User: What surface does this antibody Fv cover on its target, the heme-degrading monooxygenase of Shouchella clausii?

Target: MVIVANKTLIRKGEGHKLVKRFDKIGKIEMQKGFLGLEVLVNAKEKEVDEVTISTRWETKADFHAWTKSEAFREAHSGRNARPDYILGNEIEFYDVEVVRMPIAQAQ

Starting Fv: VH: QVQLVQSGAEVKKPGASVKVSCKASGYDFDDYFINWVRQAPGQGLEWMGWINLLLGQTNYAQKVQGRVTMTADTSTSTAYMDLRSLRSDDTAVYYCARSYGLTTLLELDVWGQGTTVTVSS VL: DIVMTQTPLSLSVTPGQPASISCKSSQSEFKEVLYLFLYWYLQKPGQPPQLLIYKASNRASGVPDRFSGSGSGTDFTLKISRVEAEDVGIYYCMQSLRGQGTFGQGTKVEIK

In silico complex, binder last:
């Protein structure tokens, strides 16, 4: 299992614009090996907003297949290709070695 | 061993096009950006753009916007820079360089040997 | 739109003496974070450029500790504490804000 984290540096006060792009389920949810997506906001940054798009995949190959898909190209076309509020980004890969889940509990 | 090996020198007339290739070896081609940087004779470095192979995105310098196309063939681990409507001031050495990681931060850690393009009448 | 201005454009140094190169950005809107997008490259004679410094002050792998970068806002400096014969070449600052690269004009460093 792999986590792919796209750490994005954004013009101060505009991080919500990137967060908003992930409000709705997209075609990524139907991709082979997709295990989930989280949008993470780092509130500590003072001069930039930091928003990380974190996805989980069964394999790195499943992630690469997604990036080569038509669904991926559609999601990143037009104005979504390069928003002007993004100052820079870095993609990191993490091998997930340990997962601990809560024990089921009454509501 | 990480390498970028570029195509040979080109001589072109004004108004023609040139396509420079950059073959990568020794690493996972899709996990890095490829940047193109040129240097006119006796001049400094000029960034031309990058291609993000993972996301299929390109970003070009404004000065060459509309005349340049950056592409890649992942099956051959080869990046291409196509410059159209050539002018005499496009005479330069053209370098490909990879970014360290999948980043717009342009930490260019490996460079090709350069390709001389001469535009003359 | 962003201009990176280096001074001096040429520098002649006695071996073993220090050298200092200034880089100033015309970008004022994001000056507080510009250091995150600032680099120094060396182009030795007959070679492609090589990375020296990233994020204004971090040495790239294999770069000797006689090279140091500093600066904030729009003003950045590369220092060589003791210039050696292998340090001859053209030094470039570069910025990458919004994924757009801009090099300075370059500073030629020679041994006298």
């Amino acid at each position: 299992m792999v986590i792919v984290a796209n750490k994005t540096l954004i013009r101060k006060g505009e991080g919500h614009k990137l967060v908003k792009r992930f409000d709705k389920i997209g075609k990524i949810e139907m991709q082979k090996g997709f295990l989930g997506l989280e949008v993470l906001v780092n509130a500590k940054e003072k001069e930039v907003d930091e928003v990380t798009i974190s996805t989980r995949w069964e394999t790195k190959a499943d992630f690469h297949a997604w990036t080569k898909s038509e669904a991926f190209r559609e999601a990143h076309s037009g104005r979504n290709a390069r928003p002007d509020y993004i100052l820079g980004n870095e993609i990191e890969f993490y091998d997930v070695e340990v997962v601990r889940m809560p024990i089921a509990q009454a509501q | 061993q990480v390498q970028l090996v570029q195509s040979g020198a080109e001589v072109k007339k004004p108004g023609a096009s040139v396509k420079v290739s950059c073959k990568a070896s020794g690493y996972d081609f899709d996990d890095y950006f490829i940047n193109w940087v040129r240097q006119a004779p006796g001049q400094g470095l000029e960034w031309m753009g990058w291609i993000n192979l993972l996301l299929g995105q390109t970003n070009y310098a404004q000065k060459v916007q509309g005349r340049v196309t950056m592409t890649a063939d992942t099956s051959t681990s080869t990046a291409y820079m196509d410059l159209r409507s050539l002018r005499s001031d496009d005479t330069a050495v053209y370098y490909c360089a990879r970014s360290y990681g999948l980043t717009t931060l342009l930490e260019l850690d490996v460079w090709g040997q350069g390709t001389t393009v001469t535009v003359s009448s | 739109d962003i201009v990176m201005t280096q001074t001096p454009l040429s520098l002649s140094v006695t071996p073993g003496q220090p050298a200092s190169i200034s880089c100033k950005s015309s970008q004022s809107e994001f000056k507080e974070v510009l250091y995150l997008f600032l680099y120094w490259y060396l182009q030795k004679p007959g070679q492609p450029p090589q990375l020296l410094i990233y994020k204004a002050s971090n040495r790239a792998s294999g770069v000797p500790d006689r090279f140091s970068g500093s600066g904030s806002g729009t003003d950045f400096t590369l220092k060589i504490s003791r210039v050696e014969a292998e340090d001859v070449g053209i030094y470039y600052c570069m910025q990458s804000l919004r994924g757009q690269g801009t090099f300075g004009q370059g500073t030629k460093v020679e041994i006298k």

Advisor: It covers the strand from Leu87 to Phe93, helical residues including Thr67 and Phe72, and loops carrying Arg11, Glu47 and Arg82. Every structure and binding effect here is a computed prediction, not a measurement. H: and L: mark the binder's heavy and light chains, target residues have no prefix, and numbering is sequential along each chain.

User: What does H:L108M do? H:Leu108, in CDR-H3, has no lasting target contact.

Advisor: The variant ranks level with the start, which remains the running best. Its placement is too uncertain to interpret.

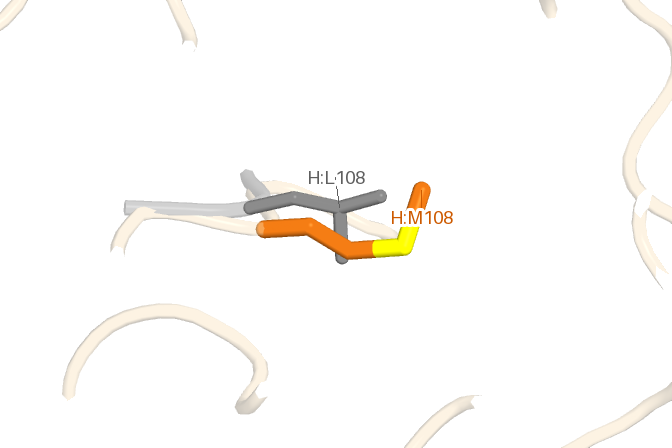
H:L108M, with the old side chain gray and the new orange; target residues, blue in other close-ups, are too distant to appear. Each close-up shows one of several predicted models, with close polar atoms joined by dashes; the text counts only contacts that most of the models share.

User: And H:L54N+H:L55W in CDR-H2? H:Leu54 rests against Phe63 and Thr67, and H:Leu55 against Phe72.

Advisor: That pair ranks worse. No reliable arrangement emerges, and neither substitution can be blamed individually.

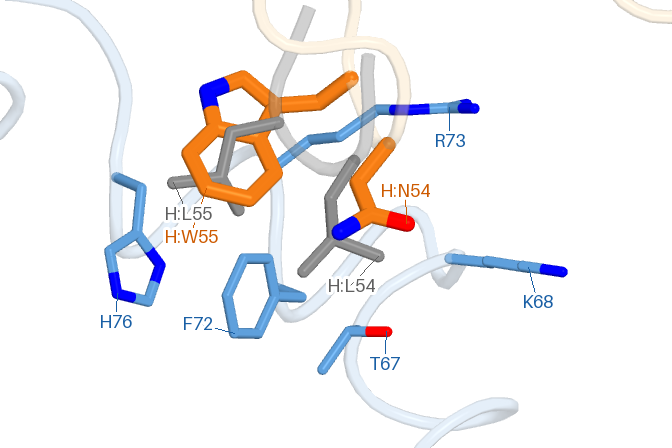
H:L54N+H:L55W near Thr67, Phe72 and His76, with the old binder overlaid on the new pose.

User: What about H:N59Y? H:Asn59 lies against Arg82 and hydrogen-bonds to it.

Advisor: It is predicted to diminish binding. The ring may be too bulky, though there is no dependable structure to confirm that.

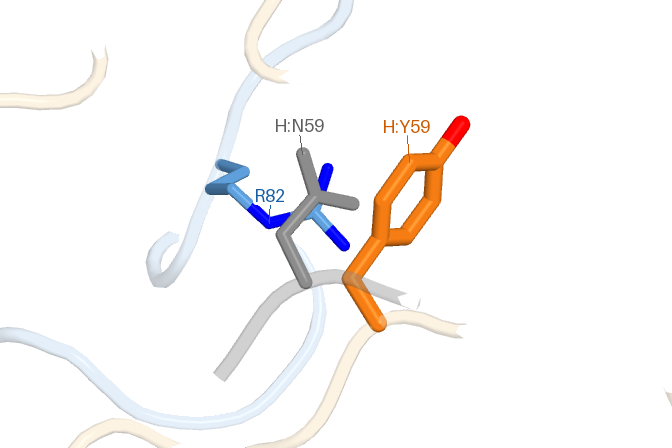
H:N59Y beside Arg82.

User: In CDR-L1, L:Phe30 touches Arg11 and Leu87. How does L:F30E fare?

Advisor: It ranks far better and becomes the running best. Glutamate keeps the Leu87 contact and forms a salt bridge with Arg11, so charge pairing probably drives the gain.

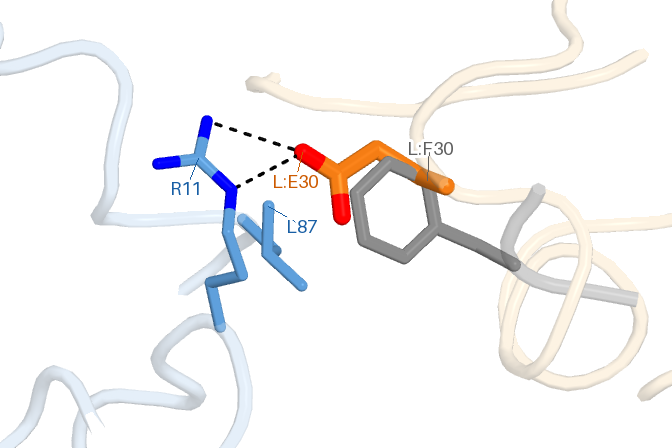
L:F30E with Arg11 and Leu87.

User: H:Trp50 only grazes Arg82. What happens with H:W50E?

Advisor: This scores below the running best. The glutamate finds no stable partner, and H:Thr58 and H:Asn59 lose contacts with Arg82. The tryptophan may help support CDR-H2.

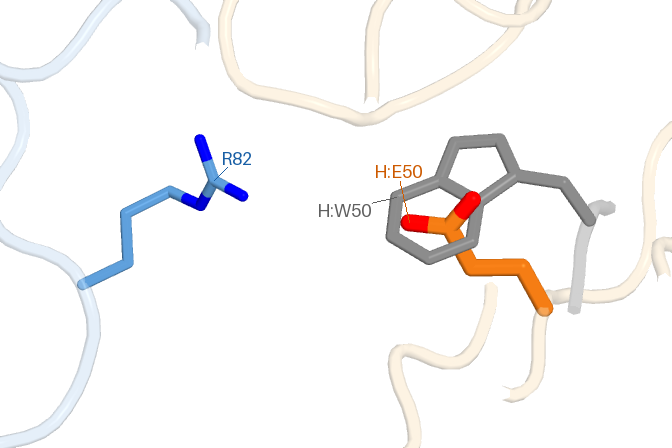
H:W50E near Arg82.

User: And H:L102H+H:T103L in CDR-H3? H:Leu102 touches Ile91 and Phe93 and pairs backbones with Ile91, while H:Thr103 touches Glu90 and hydrogen-bonds to the Asn89 backbone.

Advisor: The variant ranks far worse. Histidine sits against Asn89 and Glu90 instead, the new leucine contacts Asn89, and H:Thr104 loses its backbone pairing with Asn89. Together the substitutions seem to disturb both hydrophobic packing and alignment along the strand.

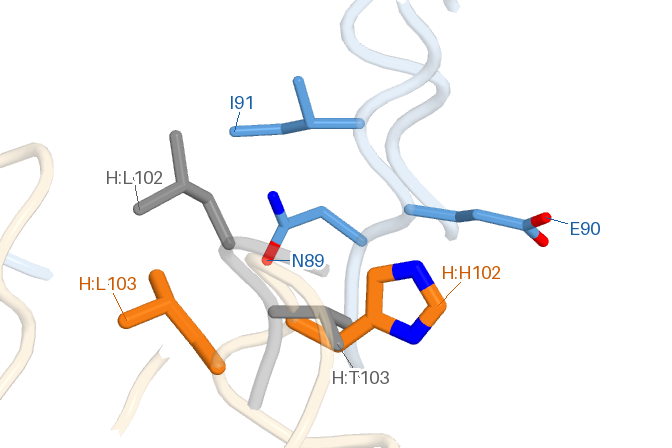
H:L102H+H:T103L along Asn89, Glu90 and Ile91, with the old binder overlaid on the new pose.

User: L:Leu36 just brushes Val48. What does L:L36I do?

Advisor: It ranks slightly higher and is carried forward. Isoleucine meets Glu90 and the binder shifts, gaining a salt bridge from H:Asp31 to Lys68 but losing two CDR-H3 hydrogen bonds to the strand. The small benefit may come from this repositioning.

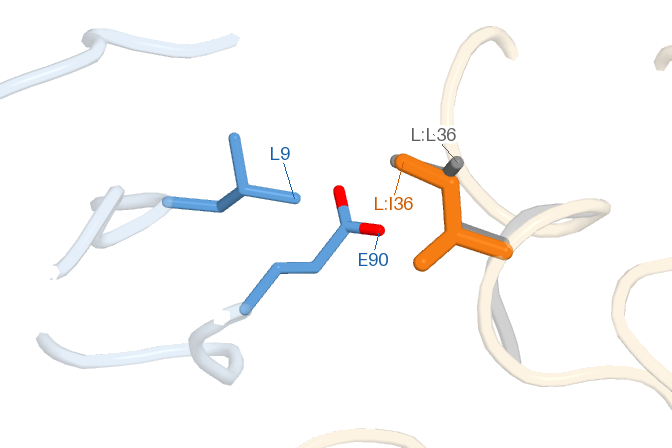
L:L36I near Leu9 and Glu90, with the old binder overlaid on the new pose.

User: What about H:D28T+L:E32S? H:Asp28 forms a salt bridge with Lys68. L:Glu32 hydrogen-bonds to Glu47 but sits near the negative charges of Glu45 and Glu47.

Advisor: The pair is predicted to be tolerated, leaving the running best unchanged. Serine hydrogen-bonds to Glu47 without repulsion, while threonine hardly reaches Lys68. A gain and a loss may cancel.

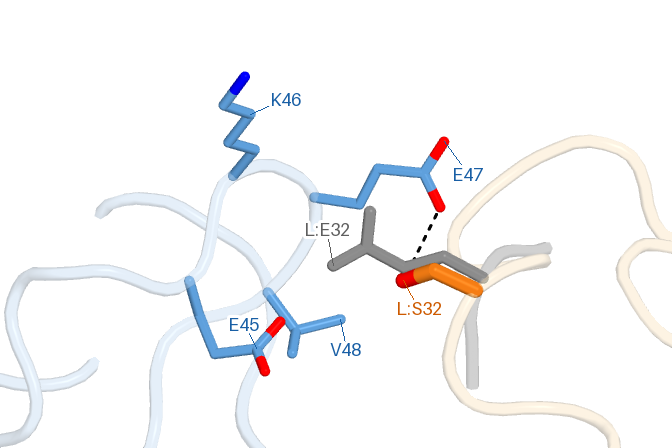
L:E32S beside the stretch from Glu45 to Val48.

User: L:Glu30 now rests against Val48 and Leu87. How does L:E30Y rank?

Advisor: Probably lower, so it is not kept. Tyrosine retains both contacts and adds Arg11 packing and a backbone hydrogen bond to Glu47. Heavy-chain packing against Arg82 is lost, which might outweigh those additions.

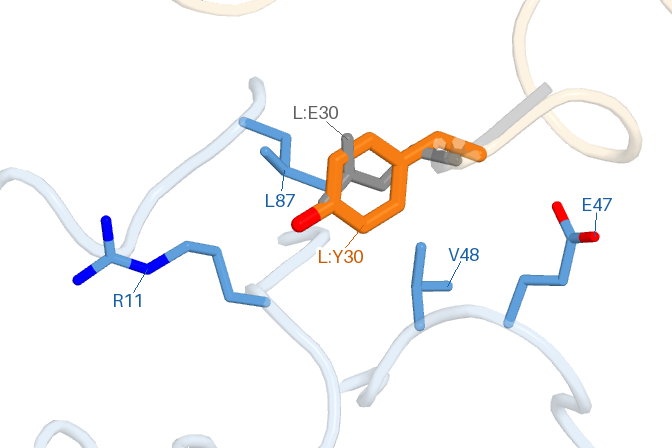
L:E30Y among Arg11, Glu47, Val48 and Leu87.

User: And L:E30Y+L:E32S, replacing both the glutamate touching Val48 and Leu87 and the one near Glu45 and Glu47?

Advisor: This combination is predicted to boost binding and becomes the running best. Tyrosine contacts Arg11, Val48 and Leu87, and serine hydrogen-bonds to Glu45 and Glu47. Since tyrosine alone probably ranks lower, serine appears to make the difference here, plausibly by relieving repulsion.

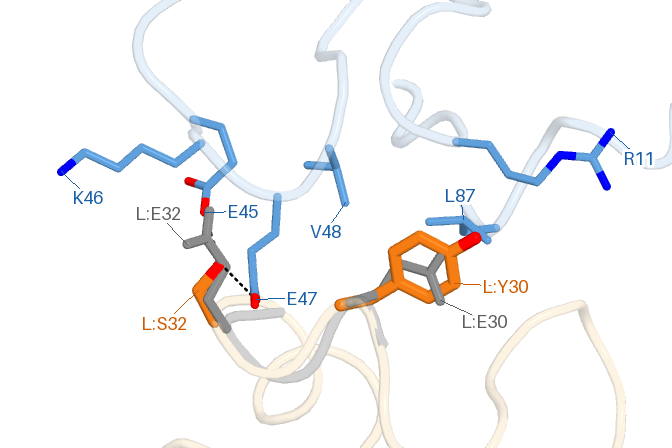
L:E30Y+L:E32S with Arg11, Glu45, Glu47, Val48 and Leu87.

User: With L:Tyr30 against Arg11, Val48 and Leu87, what does L:Y30F change?

Advisor: The ranking hardly moves, and tyrosine stays. Phenylalanine touches the same residues, suggesting that the hydroxyl contributes little. It is also the starting residue, so the earlier advantage of glutamate apparently depends on its surroundings.

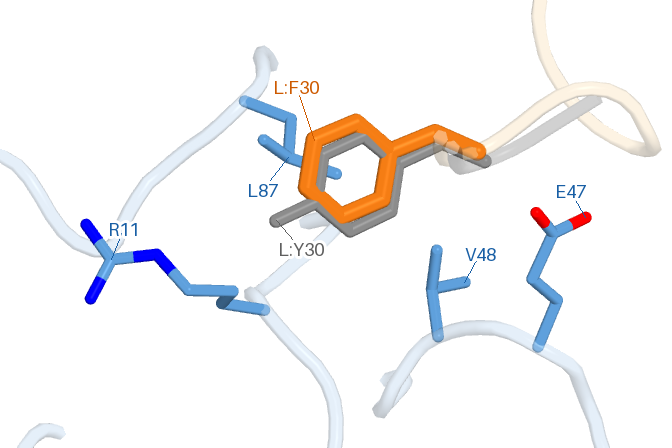
L:Y30F among Arg11, Glu47, Val48 and Leu87.

User: H:Gln57 hydrogen-bonds to the backbones of His76 and Ala81. What about H:Q57E?

Advisor: It ranks about the same and is not adopted. Glutamate cannot donate those hydrogen bonds but forms a salt bridge with Arg82, seemingly an even trade.

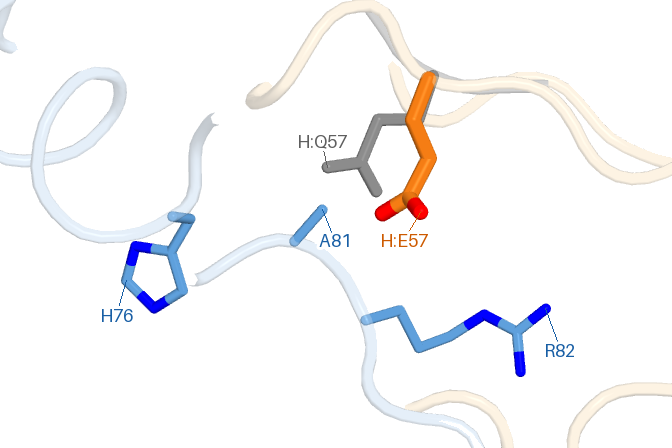
H:Q57E with His76, Ala81 and Arg82.

User: In CDR-L3, L:Arg98 touches Leu87 and pairs backbones with it, close to the like-charged Arg11. How does L:R98F do?

Advisor: It ranks worse. Phenylalanine keeps the backbone pairing, removes the repulsion and contacts Arg11, Ile86 and Leu87, so local contacts do not explain the result.

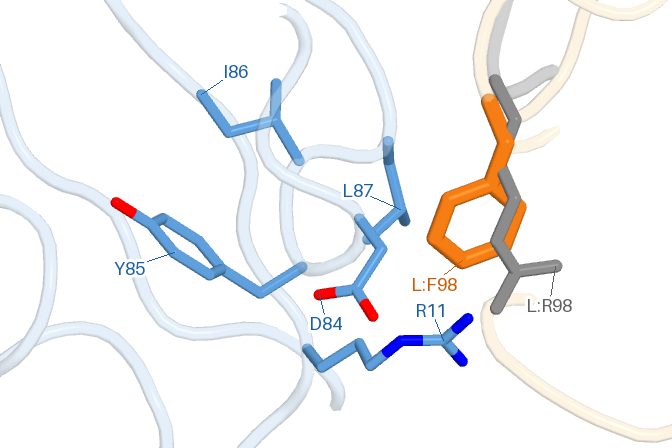
L:R98F near Arg11, Ile86 and Leu87.

User: And L:K31Y? The backbone of L:Lys31 hydrogen-bonds to Glu47.

Advisor: That is predicted to be strongly damaging. Tyrosine scarcely meets Glu47, and H:Gln57 loses its hold on His76 and Ala81. Lysine's positive charge may suit this acidic loop better than a bulky ring does.

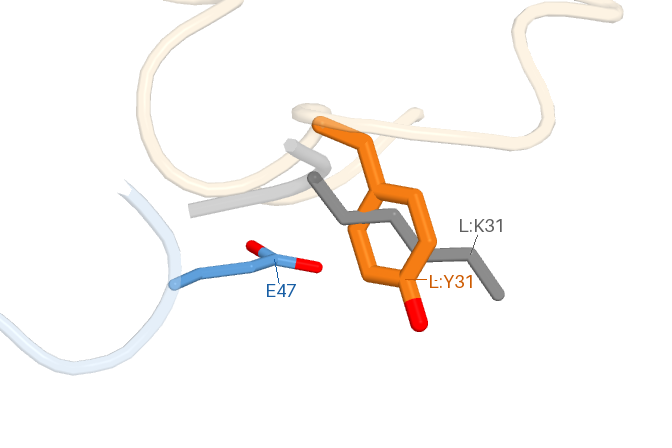
L:K31Y beside Glu47.

User: What about H:Q57E+H:T103S? H:Gln57 bonds to His76 and Ala81, and H:Thr103 lies along Asn89, Glu90 and Ile91.

Advisor: The variant scores below the running best. Glutamate only skims Arg82, and serine hydrogen-bonds to the Asn89 backbone but loses the packing. Since H:Q57E alone is tolerated, the loss of threonine's methyl group is the likelier cause.

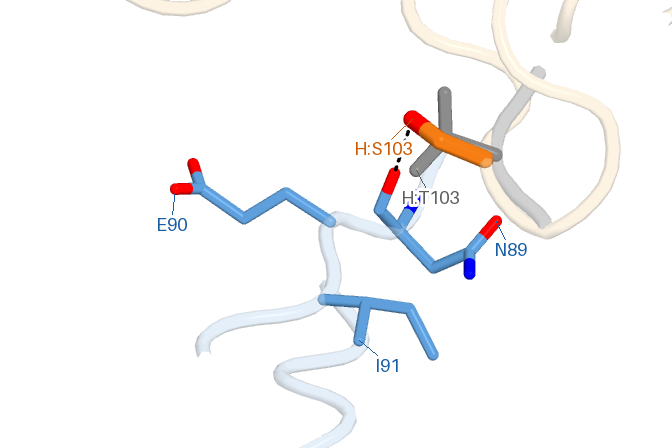
H:T103S along Asn89, Glu90 and Ile91.

User: H:Thr58 makes only glancing contact with Arg82. What does H:T58W do?

Advisor: It ranks far lower. Tryptophan also hardly touches Arg82, while helix contacts with Thr67, Lys68 and Arg73 are lost elsewhere. Its bulk may unsettle the heavy chain's fit indirectly.

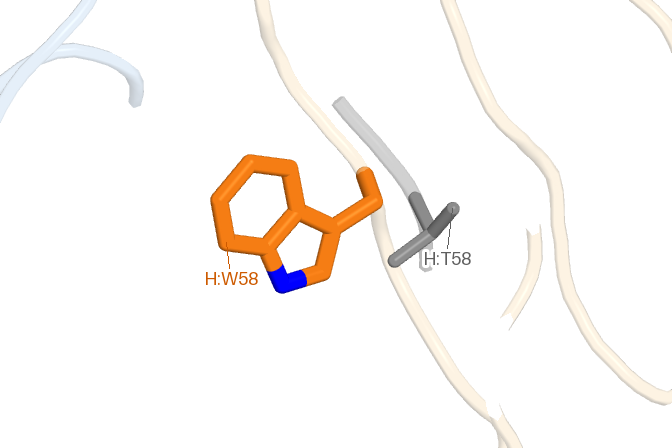
H:T58W, with no target residue near enough to draw.

User: And L:I36R+L:R98G? L:Ile36 touches Glu90, and L:Arg98 lies against Leu87.

Advisor: The pair is predicted to diminish binding. The new arginine forms salt bridges with Glu45, Glu50 and Glu90, while glycine keeps only the backbone pairing with Leu87, and L:Phe37 loses its Leu87 contact. Lost packing could outweigh the new charge pairs, but neither substitution is assessed alone.

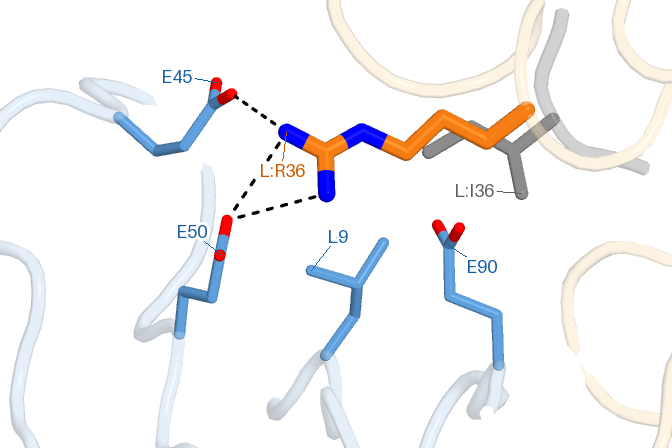
L:I36R with Leu9, Glu45, Glu50 and Glu90.

User: How about H:N59D, where the asparagine touches and hydrogen-bonds to Arg82?

Advisor: It ranks level with the running best, which stands. Aspartate keeps the packing and forms a salt bridge with Arg82. Given that tyrosine ranks worse here, compact polar shape may matter more than charge.

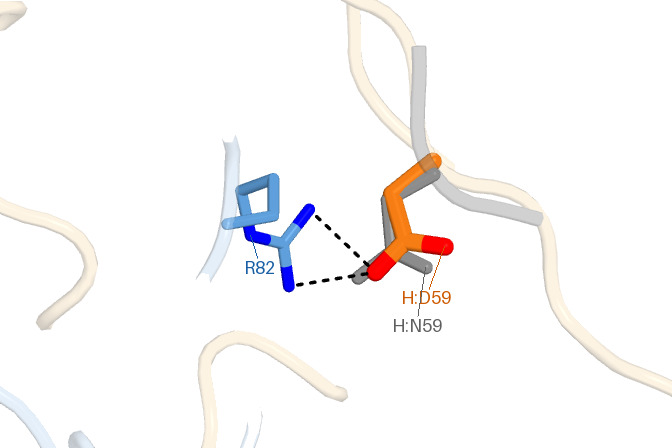
H:N59D beside Arg82.

User: Which design ranks highest overall?

Advisor: The one carrying L:F30Y+L:E32S+L:L36I relative to the start. It ranks far better than the starting Fv, and its interface is confidently predicted.

Final Fv: VH: QVQLVQSGAEVKKPGASVKVSCKASGYDFDDYFINWVRQAPGQGLEWMGWINLLLGQTNYAQKVQGRVTMTADTSTSTAYMDLRSLRSDDTAVYYCARSYGLTTLLELDVWGQGTTVTVSS VL: DIVMTQTPLSLSVTPGQPASISCKSSQSEYKSVLYIFLYWYLQKPGQPPQLLIYKASNRASGVPDRFSGSGSGTDFTLKISRVEAEDVGIYYCMQSLRGQGTFGQGTKVEIK

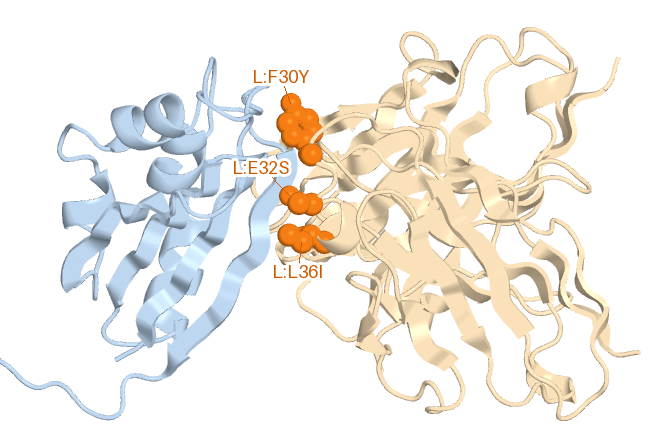
The final complex, with the target pale blue, the binder pale orange and side chains that differ from the start as orange spheres.

User: What does this target want from a binder?

Advisor: Along the strand, the predictions favor hydrophobic H:Leu102 against Ile91 and the neighboring helix, branched H:Thr103 over Asn89 to Ile91, and L:Phe37 and L:Arg98 around Leu87. On the helices they favor keeping H:Leu54 and H:Leu55, with aspartates facing Lys68. Near Arg82, either an amide or an acid suits H:57 and H:59.

At the acidic loop, they favor a small neutral hydrogen-bonding side chain at L:32 beside L:Lys31, and slightly prefer isoleucine to leucine at L:36. The choice at L:30 depends on context: glutamate is favored in the starting design, and either tyrosine or phenylalanine serves alongside L:Ser32.

They disfavor aromatic replacements at H:58, H:59, L:31 and L:98, glutamate in place of H:Trp50, and changes that give up packing along the strand, even when new salt bridges appear.